Engineer: The target is a DUF2783 domain-containing protein: MPNPELWAAVLSQVLIHAETGCRHSALHAARLLDHLCEQEIDPQTRLLCERASQRLDLSGMRHACAA

The starting antibody Fv, numbered sequentially along each chain, is: VH: DVQLKQSGSSLVQPSQSLSVTCTVSGFSLTRFRVHWVRQSPGKGLEWLGVISRDGSTEYNAAFISRLSITKDNSKSQVFFKMNSLQARDTAIYYCARMFFSSGSKKESDYWGQGTSVTVSS VL: DIQVTQTPSSLSASLGGKVTITCKTSQDIPILFAWYQHKPGKGPRLLIHYDSNLAPGIPSRFSGSGSGRDYSFSISNLEPEDIATYYCLQGLDGDTFGGGTKLEIK

Here is the predicted structure of the unmutated complex.
């Protein structure tokens, strides 16, 4: 069963990334999507999550968001 | 039933390598990642690395130069190798499928029985 | 890398009492924070996962709370079986355990 808190966390991290440009938030969203892909979800949803994770990894080209 | 079974304990001489095989059952390595963690008297629990569903790996930066995790999905085996062991590497080494892979708040972690490794001088 | 700082490194408390352990992280850890118990001769035991949820079979006298970068773990009504070392864990990007808190009961 999907954990709805994980889905909400993905949305939150994507919005933080969009608002601030923080590259850590994009990476965190990608990692959260990787964890969702390990849950019992249908194959189509898993494929979409995997593609989203890959795109977020690419856009998360490294800088610490603060410090 | 989910199980992770590790190869047995080792006595290793300094600067030699450690190899541990983790054989899993009750789940597929194509669906779940497997973590490696050690417990040592000096530092407690330390995460060492993880191998993901697609075979990609992530390692603790302190170990990346001497650590290799690989797997064989068809044999349900994960292979852990660490080079250049010293006395400080004496620890119990574990493979695990950790809680964030379960997809359910009603499931816990699954840990191997541990492989005790002693580095003698 | 995500750093995790756990305090205190050791505690001593009385049976029936309450202890609190804290962890601070260098980055926000959305939802993937946990607490473990470790006893000599046994593998790690998950107590709290997803920030505040009791793992299966864990008594309700264990609790976890927090969000963002600040996390707390408490044991109420301490029992002799609670003598152990306790660790927090961030599981978001790699895994990072806290340094541990050794609990003794007097």
């Amino acid at each position: 069963m999907p954990n709805p808190e994980l889905w909400a966390a993905v949305l939150s991290q994507v919005l933080i990334h969009a608002e601030t440009g923080c590259r850590h938030s994009a990476l965190h969203a990608a990692r959260l999507l990787d964890h969702l892909c390990e849950q019992e979800i249908d194959p189509q949803t898993r494929l979409l999550c995997e593609r989203a994770s890959q795109r977020l990894d690419l856009s998360g080209m490294r800088h610490a968001c603060a410090a | 039933d989910v199980q992770l079974k590790q190869s047995g304990s080792s006595l290793v001489q300094p600067s030699q390598s450690l190899s541990v095989t983790c054989t899993v059952s009750g789940f597929s390595l194509t669906r779940f990642r497997v973590h490696w963690v050690r417990q040592s008297p000096g530092k407690g629990l330390e995460w060492l690395g993880v191998i993901s569903r697609d075979g990609s790996t992530e390692y603790n930066a302190a170990f990346i130069s001497r650590l290799s995790i690989t797997k064989d999905n068809s044999k349900s085996q994960v292979f852990f190798k660490m080079n250049s062991l010293q006395a400080r590497d004496t620890a119990i080494y574990y493979c695990a499928r950790m809680f964030f892979s379960s997809g359910s708040k009603k499931e816990s972690d699954y840990w191997g029985q541990g492989t005790s490794v002693t580095v003698s001088s | 890398d995500i750093q995790v700082t756990q305090t205190p490194s050791s505690l001593s408390a009385s049976l029936g009492g309450k202890v609190t352990i804290t962890c601070k992280t260098s980055q926000d850890i959305p939802i993937l924070f946990a607490w473990y118990q470790h006893k000599p001769g046994k593998g790690p035991r998950l107590l709290i996962h997803y920030d505040s949820n009791l793992a299966p079979g864990i008594p309700s006298r264990f609790s976890g709370s927090g969000s963002g970068r600040d996390y707390s773990f408490s044991i109420s009504n301490l029992e002799p079986e609670d003598i152990a070392t306790y660790y927090c864990l961030q599981g978001l990007d790699g895994d990072t355990f806290g340094g541990g808190t050794k609990l003794e009961i007097k």

Analyst: All structures and outcomes here are computed predictions, untested by experiment.

Engineer: The first trial is heavy S101G + light P30Y. In CDR-H3, S101 hydrogen-bonds to target E38, while P30 in CDR-L1 rests against target Q13. What happens?

Analyst: The pair scores below the starting design, which remains the parent. Y30 reaches target A9 and hydrogen-bonds to Q13, but G101 loses the E38 bond, and heavy K105 loses its salt bridge to target E5. Those losses may outweigh the gains.

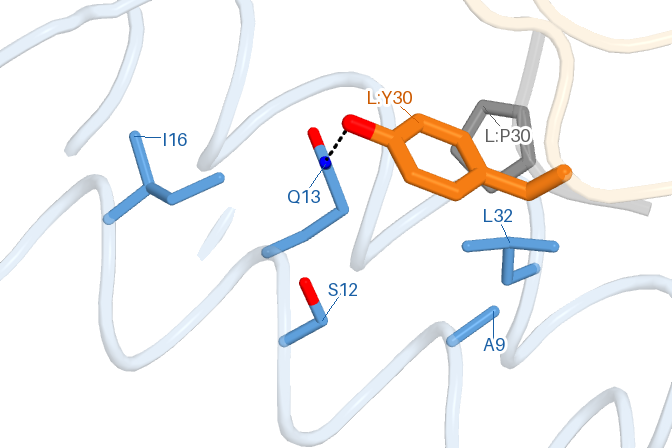
Light P30Y near target A9, Q13 and L32, with the old side chain gray, the new one orange and target residues blue. Each close-up shows one of several predicted models, with close polar atoms joined by dashes; the description keeps to bonds found in a majority of the models.

Engineer: What about light Y50F, in CDR-L2? The tyrosine lies against target L6.

Analyst: It is predicted to be tolerated, with no gain, so the parent stays. F50 only grazes target N3, suggesting that this pose depends little on the hydroxyl.

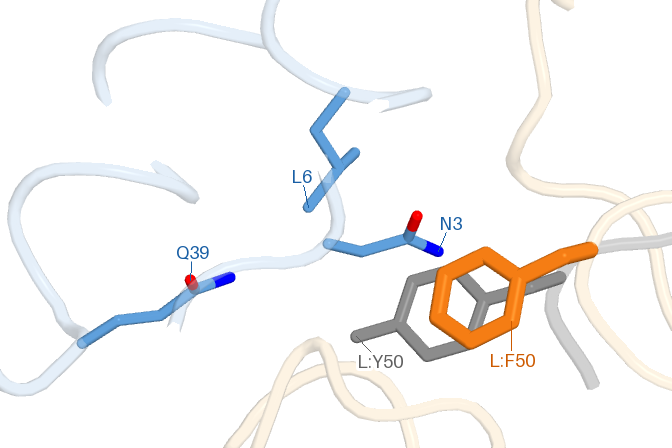
Light Y50F with target N3, L6 and Q39.

Engineer: And heavy F100Q + S101A? F100 leans on target H35, and S101 has its bond to E38.

Analyst: That scores level with the parent and is not kept. Both contacts go, but heavy F99 takes over at H35 and heavy F32 meets E38, which probably compensates.

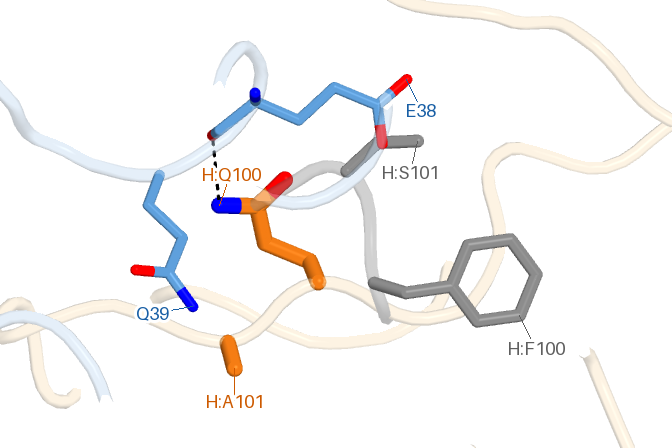
Heavy F100Q + S101A near target E38 and Q39, with the old binder overlaid on the new pose.

Engineer: Next is heavy G103A + S104L + light L32F. G103 skims the target's N-terminus and Q39, S104 has no lasting contact, and light L32 sits against target L6, L32 and H35.

Analyst: This is predicted to be very damaging and is dropped. No reliable pose emerges. A ring may crowd the leucine's site, though the CDR-H3 mutations could also be responsible.

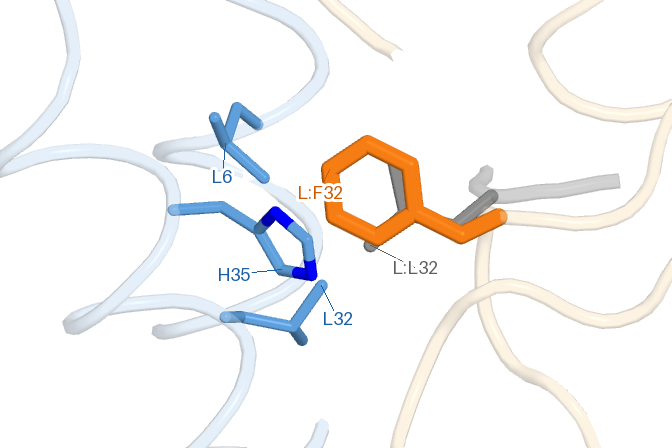
Light L32F with target L6, L32 and H35.

Engineer: What does heavy S52W do? This CDR-H2 serine has no consistent contact with the target.

Analyst: It is predicted to be advantageous and becomes the parent. The tryptophan lies against target R31 and D34, probably covering helix surface that serine cannot reach. The pose shifts, and heavy E58 gains a salt bridge to target R31, while heavy K105 loses its own to E5.

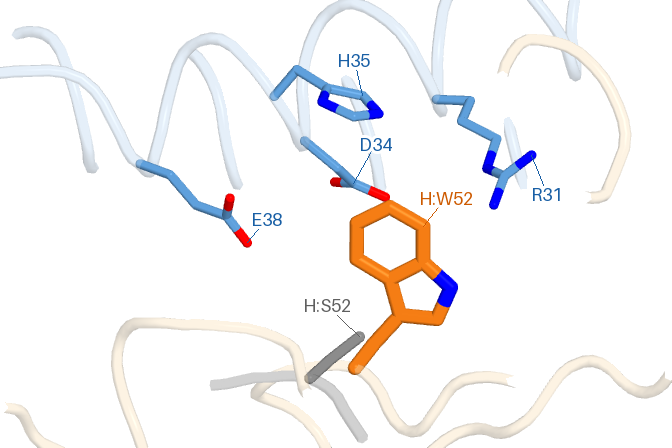
Heavy S52W with target R31, D34, H35 and E38.

Engineer: Then comes heavy F32Y + light P30T + N53Y. F32 now rests on target E38, P30 brushes target A9, Q13 and L32, and N53 holds no stable contact.

Analyst: The combination is predicted to be harmful, so it is set aside. T30 meets A9 and Y53 hydrogen-bonds to target E5, but Y32 eases off E38 and light Y50 loses contact with E5. The looser fit at E38 is one possible cause.

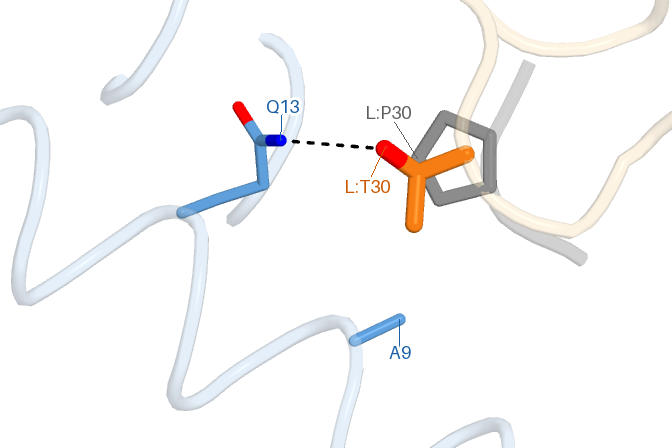
Light P30T with target A9 and Q13.

Engineer: How about light G94T, in CDR-L3? The glycine's backbone hydrogen-bonds to target R31.

Analyst: It scores below the parent, which stays. The backbone bond survives, and light I31 loses contact with target A9. The contacts offer no clear explanation, though the loop may prefer glycine's flexibility.

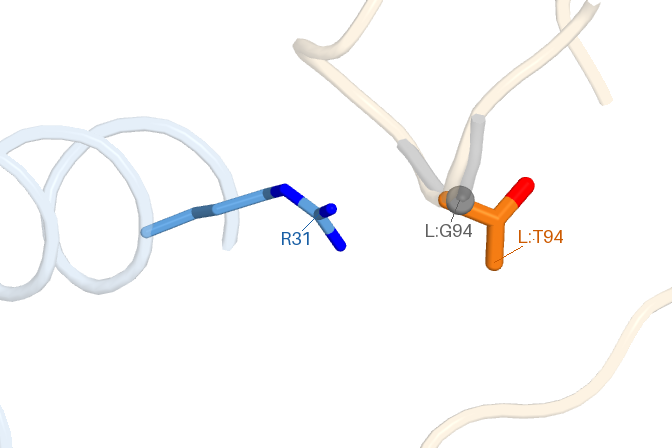
Light G94T with target R31.

Engineer: What of heavy F100Y + light N53Y? F100 is against target H35, and N53 is still unengaged.

Analyst: This variant is predicted to bind more tightly and becomes the parent. Y100 keeps the H35 contact, while Y53 only just reaches target E5. Such small differences do not explain the gain, and neither tyrosine can be credited alone.

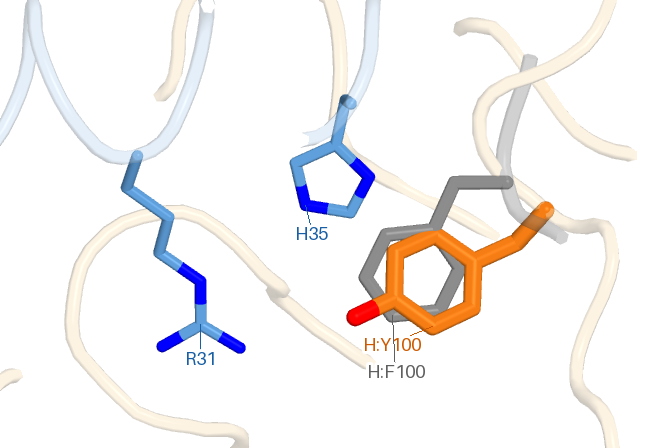
Heavy F100Y with target R31 and H35.

Engineer: Now take light P30T + I31L + G91D. P30 touches target A9, I31 lies on target E5 and L6, and the G91 backbone bonds to target R31.

Analyst: Together they are predicted to be helpful, and all three carry forward. The pose shifts. The T30 backbone bonds to target H28, L31 keeps E5 and L6, and D91 hydrogen-bonds to target H35. Heavy R33 and F99 also engage H35, although the heavy E58 salt bridge goes. Better pairing around that histidine may drive the gain, but no mutation is isolated.

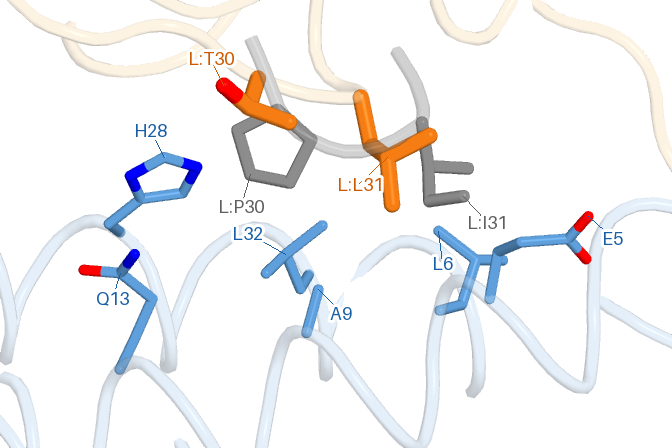
Light P30T + I31L with target E5, L6, A9, H28 and L32.

Engineer: What happens with light L31D, at the leucine covering target E5 and L6?

Analyst: It is predicted to be severely damaging and is rejected. The model finds no convincing pose. Aspartate would put negative charge beside E5 and strip nonpolar cover from L6, which likely explains why isoleucine and leucine fit better.

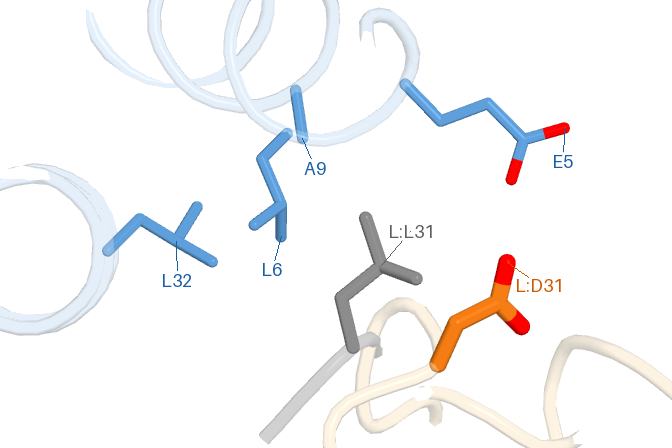
Light L31D with target E5, L6, A9 and L32.

Engineer: And light I29N + L32Y? I29 grazes target H28, while light L32 nestles among target H28, R31, L32 and H35.

Analyst: The pair scores far below the parent, which is retained. No pose is dependable. As with phenylalanine, the ring may be too bulky, but a polar residue at 29 could also unsettle CDR-L1.

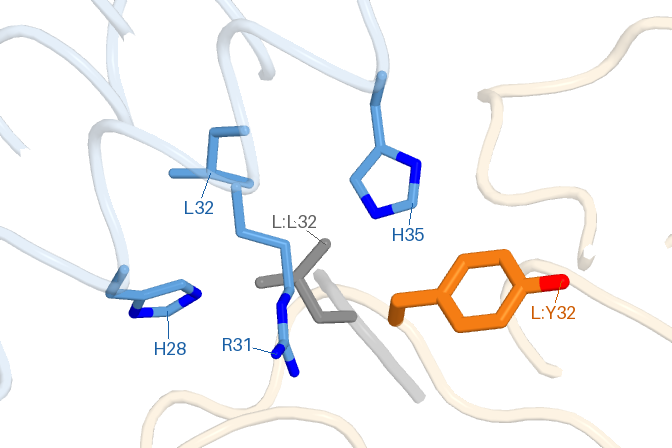
Light L32Y with target H28, R31, L32 and H35.

Engineer: Next is heavy R33K + light T30Y + Y50T. R33 bonds to target H35 and forms a salt bridge with target E38, and the T30 backbone holds target H28. Y50 now touches target P2 and L6 and hydrogen-bonds to H35 and Q39.

Analyst: These are predicted to be very harmful and are discarded. The binder has no trustworthy placement. Lysine keeps the charge but may miss arginine's hydrogen bonds, and threonine probably lacks the reach of Y50.

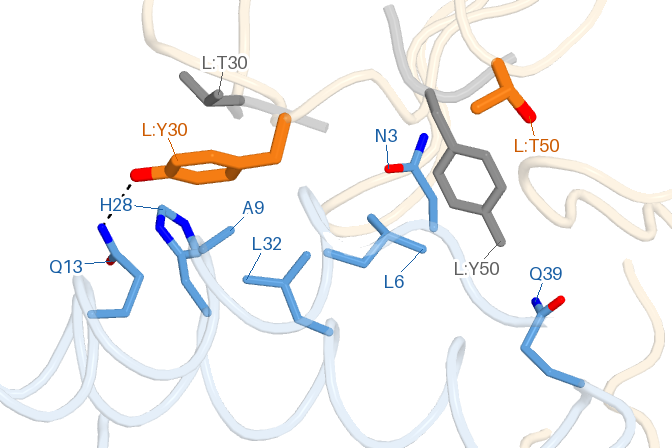
Light T30Y + Y50T with target L6, Q13, H28 and Q39.

Engineer: What about light Y50R + D91S? Both original residues hydrogen-bond to target H35.

Analyst: The variant is predicted to bind far more weakly, so the parent stands. R50 bonds to target N3 and still touches L6, while S91 only skims target R31. Both H35 bonds vanish, as does the one from heavy R33, and losing that network is the likely cost.

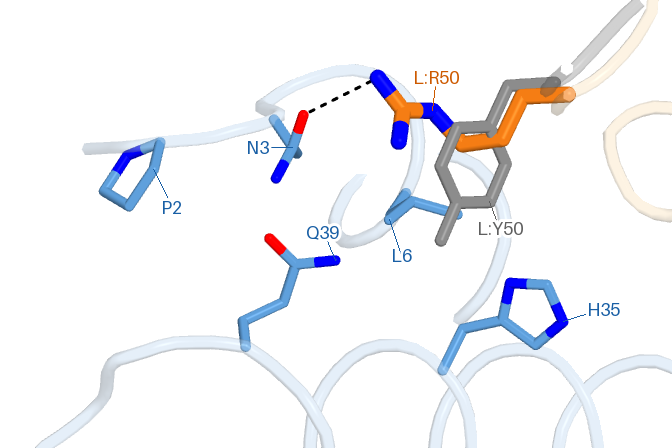
Light Y50R with target N3, L6, H35 and Q39.

Engineer: How does heavy R53N + light L32V + Y50S fare? R53 forms salt bridges with target D34 and E50, and light L32 and Y50 both contact target H35.

Analyst: It scores far below the parent and is dropped. No credible pose remains. Losing a charge and shortening two well-engaged side chains could each contribute.

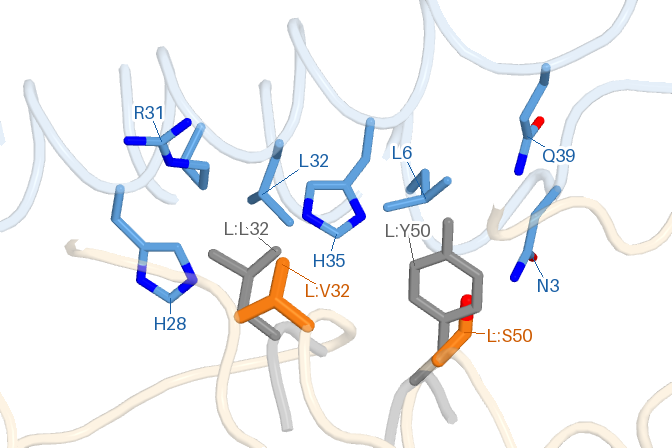
Light L32V + Y50S with target L6, H28, L32, H35 and Q39.

Engineer: Consider heavy R31K + Y100R + light D93N. Heavy R31 lies against the like-charged target R46, the Y100 backbone bonds to target Q39, and D93 touches target L27.

Analyst: The set is predicted to be harmful and is not adopted. K31 remains near R46 without resting on it, N93 keeps L27, and R100 has no persistent contact. The lost packing and Q39 bond may account for the decline.

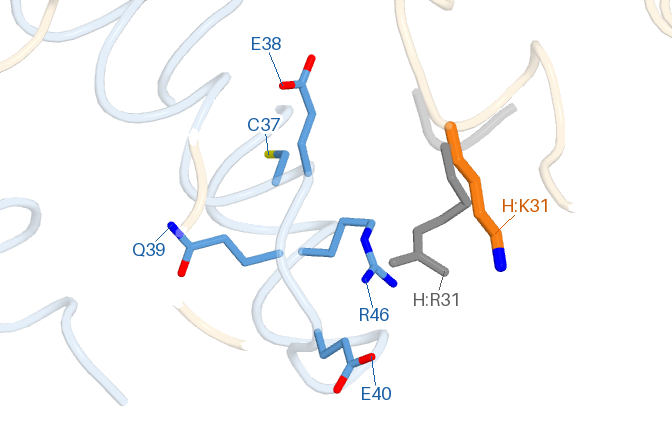
Heavy R31K with target E38, Q39 and R46.

Engineer: And heavy S102T + light I29V? S102 touches target M1 and hydrogen-bonds to Q39 and the E40 backbone, while I29 grazes target H28.

Analyst: They are predicted to be harmless but bring no benefit, so the parent is unchanged. T102 gives up those bonds and rests on target P2, and V29 still brushes H28. The serine's bonds therefore seem replaceable.

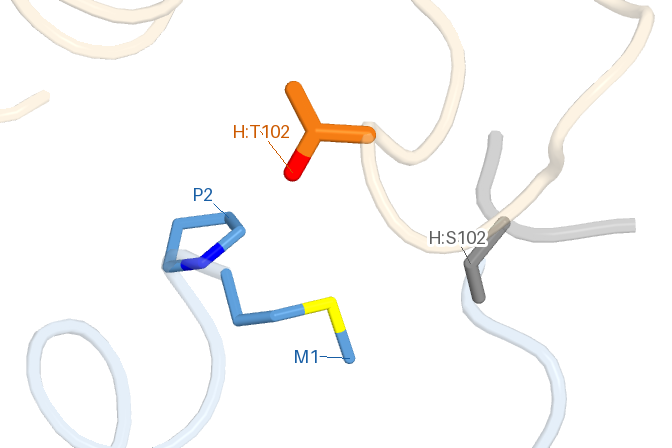
Heavy S102T near target M1 and P2, with the old binder overlaid on the new pose.

Engineer: What does heavy R33F do? This CDR-H1 arginine bonds to target H35 and holds target E38 by both a salt bridge and a backbone bond.

Analyst: It is predicted to be highly damaging and is rejected. F33 lies against target D34 and E38 and keeps the backbone bond, but the salt bridge and H35 bond go, and light L32 and Y50 lose interactions with H35. A nonpolar ring apparently cannot replace arginine beside these acids.

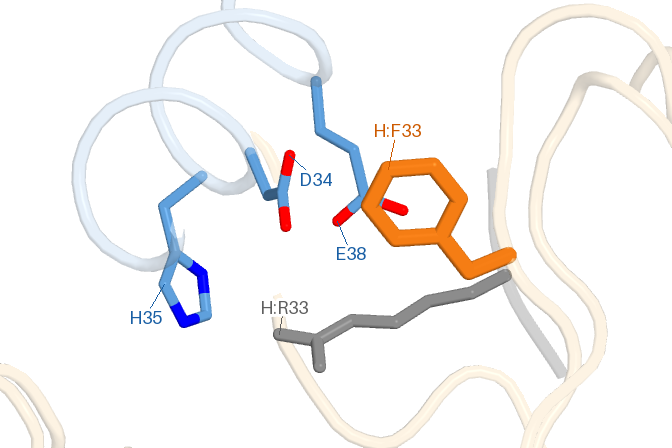
Heavy R33F with target D34, H35 and E38.

Engineer: Which design is best overall?

Analyst: The one carrying heavy S52W + F100Y and light P30T + I31L + N53Y + G91D scores far above the start, with a confidently predicted interface: VH: DVQLKQSGSSLVQPSQSLSVTCTVSGFSLTRFRVHWVRQSPGKGLEWLGVIWRDGSTEYNAAFISRLSITKDNSKSQVFFKMNSLQARDTAIYYCARMFYSSGSKKESDYWGQGTSVTVSS VL: DIQVTQTPSSLSASLGGKVTITCKTSQDITLLFAWYQHKPGKGPRLLIHYDSYLAPGIPSRFSGSGSGRDYSFSISNLEPEDIATYYCLQDLDGDTFGGGTKLEIK

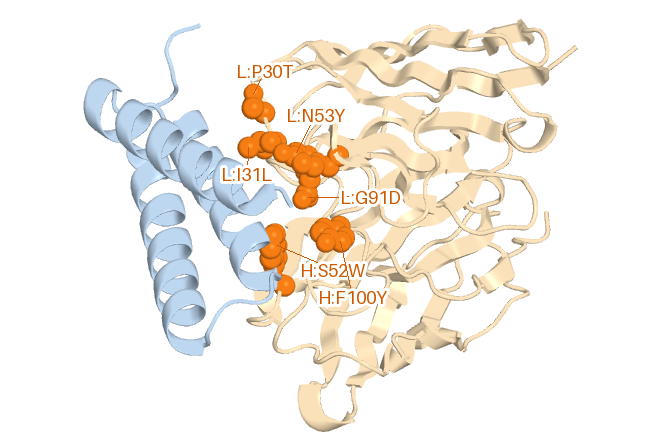
The final complex, with the target pale blue, the binder pale orange and side chains that differ from the start as orange spheres.

Engineer: So what does this target want from a binder?

Analyst: The predictions favor a binder centered on the target helix carrying R31, D34, H35 and E38. Arginines at heavy 33 and 53 meet its acids, and tryptophan at heavy 52 covers target R31 and D34. Target H35 takes hydrogen bonds from heavy R33, light Y50 and light D91, with light L32 and heavy F99 alongside. Target E5 and L6 suit an aliphatic residue at light 31. Tyrosines at heavy 100 and light 53 help as a pair, while heavy 102 appears more forgiving.

The clearest things to avoid are negative charge at light 31, a nonpolar ring at heavy 33 and threonine for glycine at light 94. The predictions also favor keeping leucine at light 32 and, in the final pose, tyrosine at light 50, though that evidence comes from combined mutations.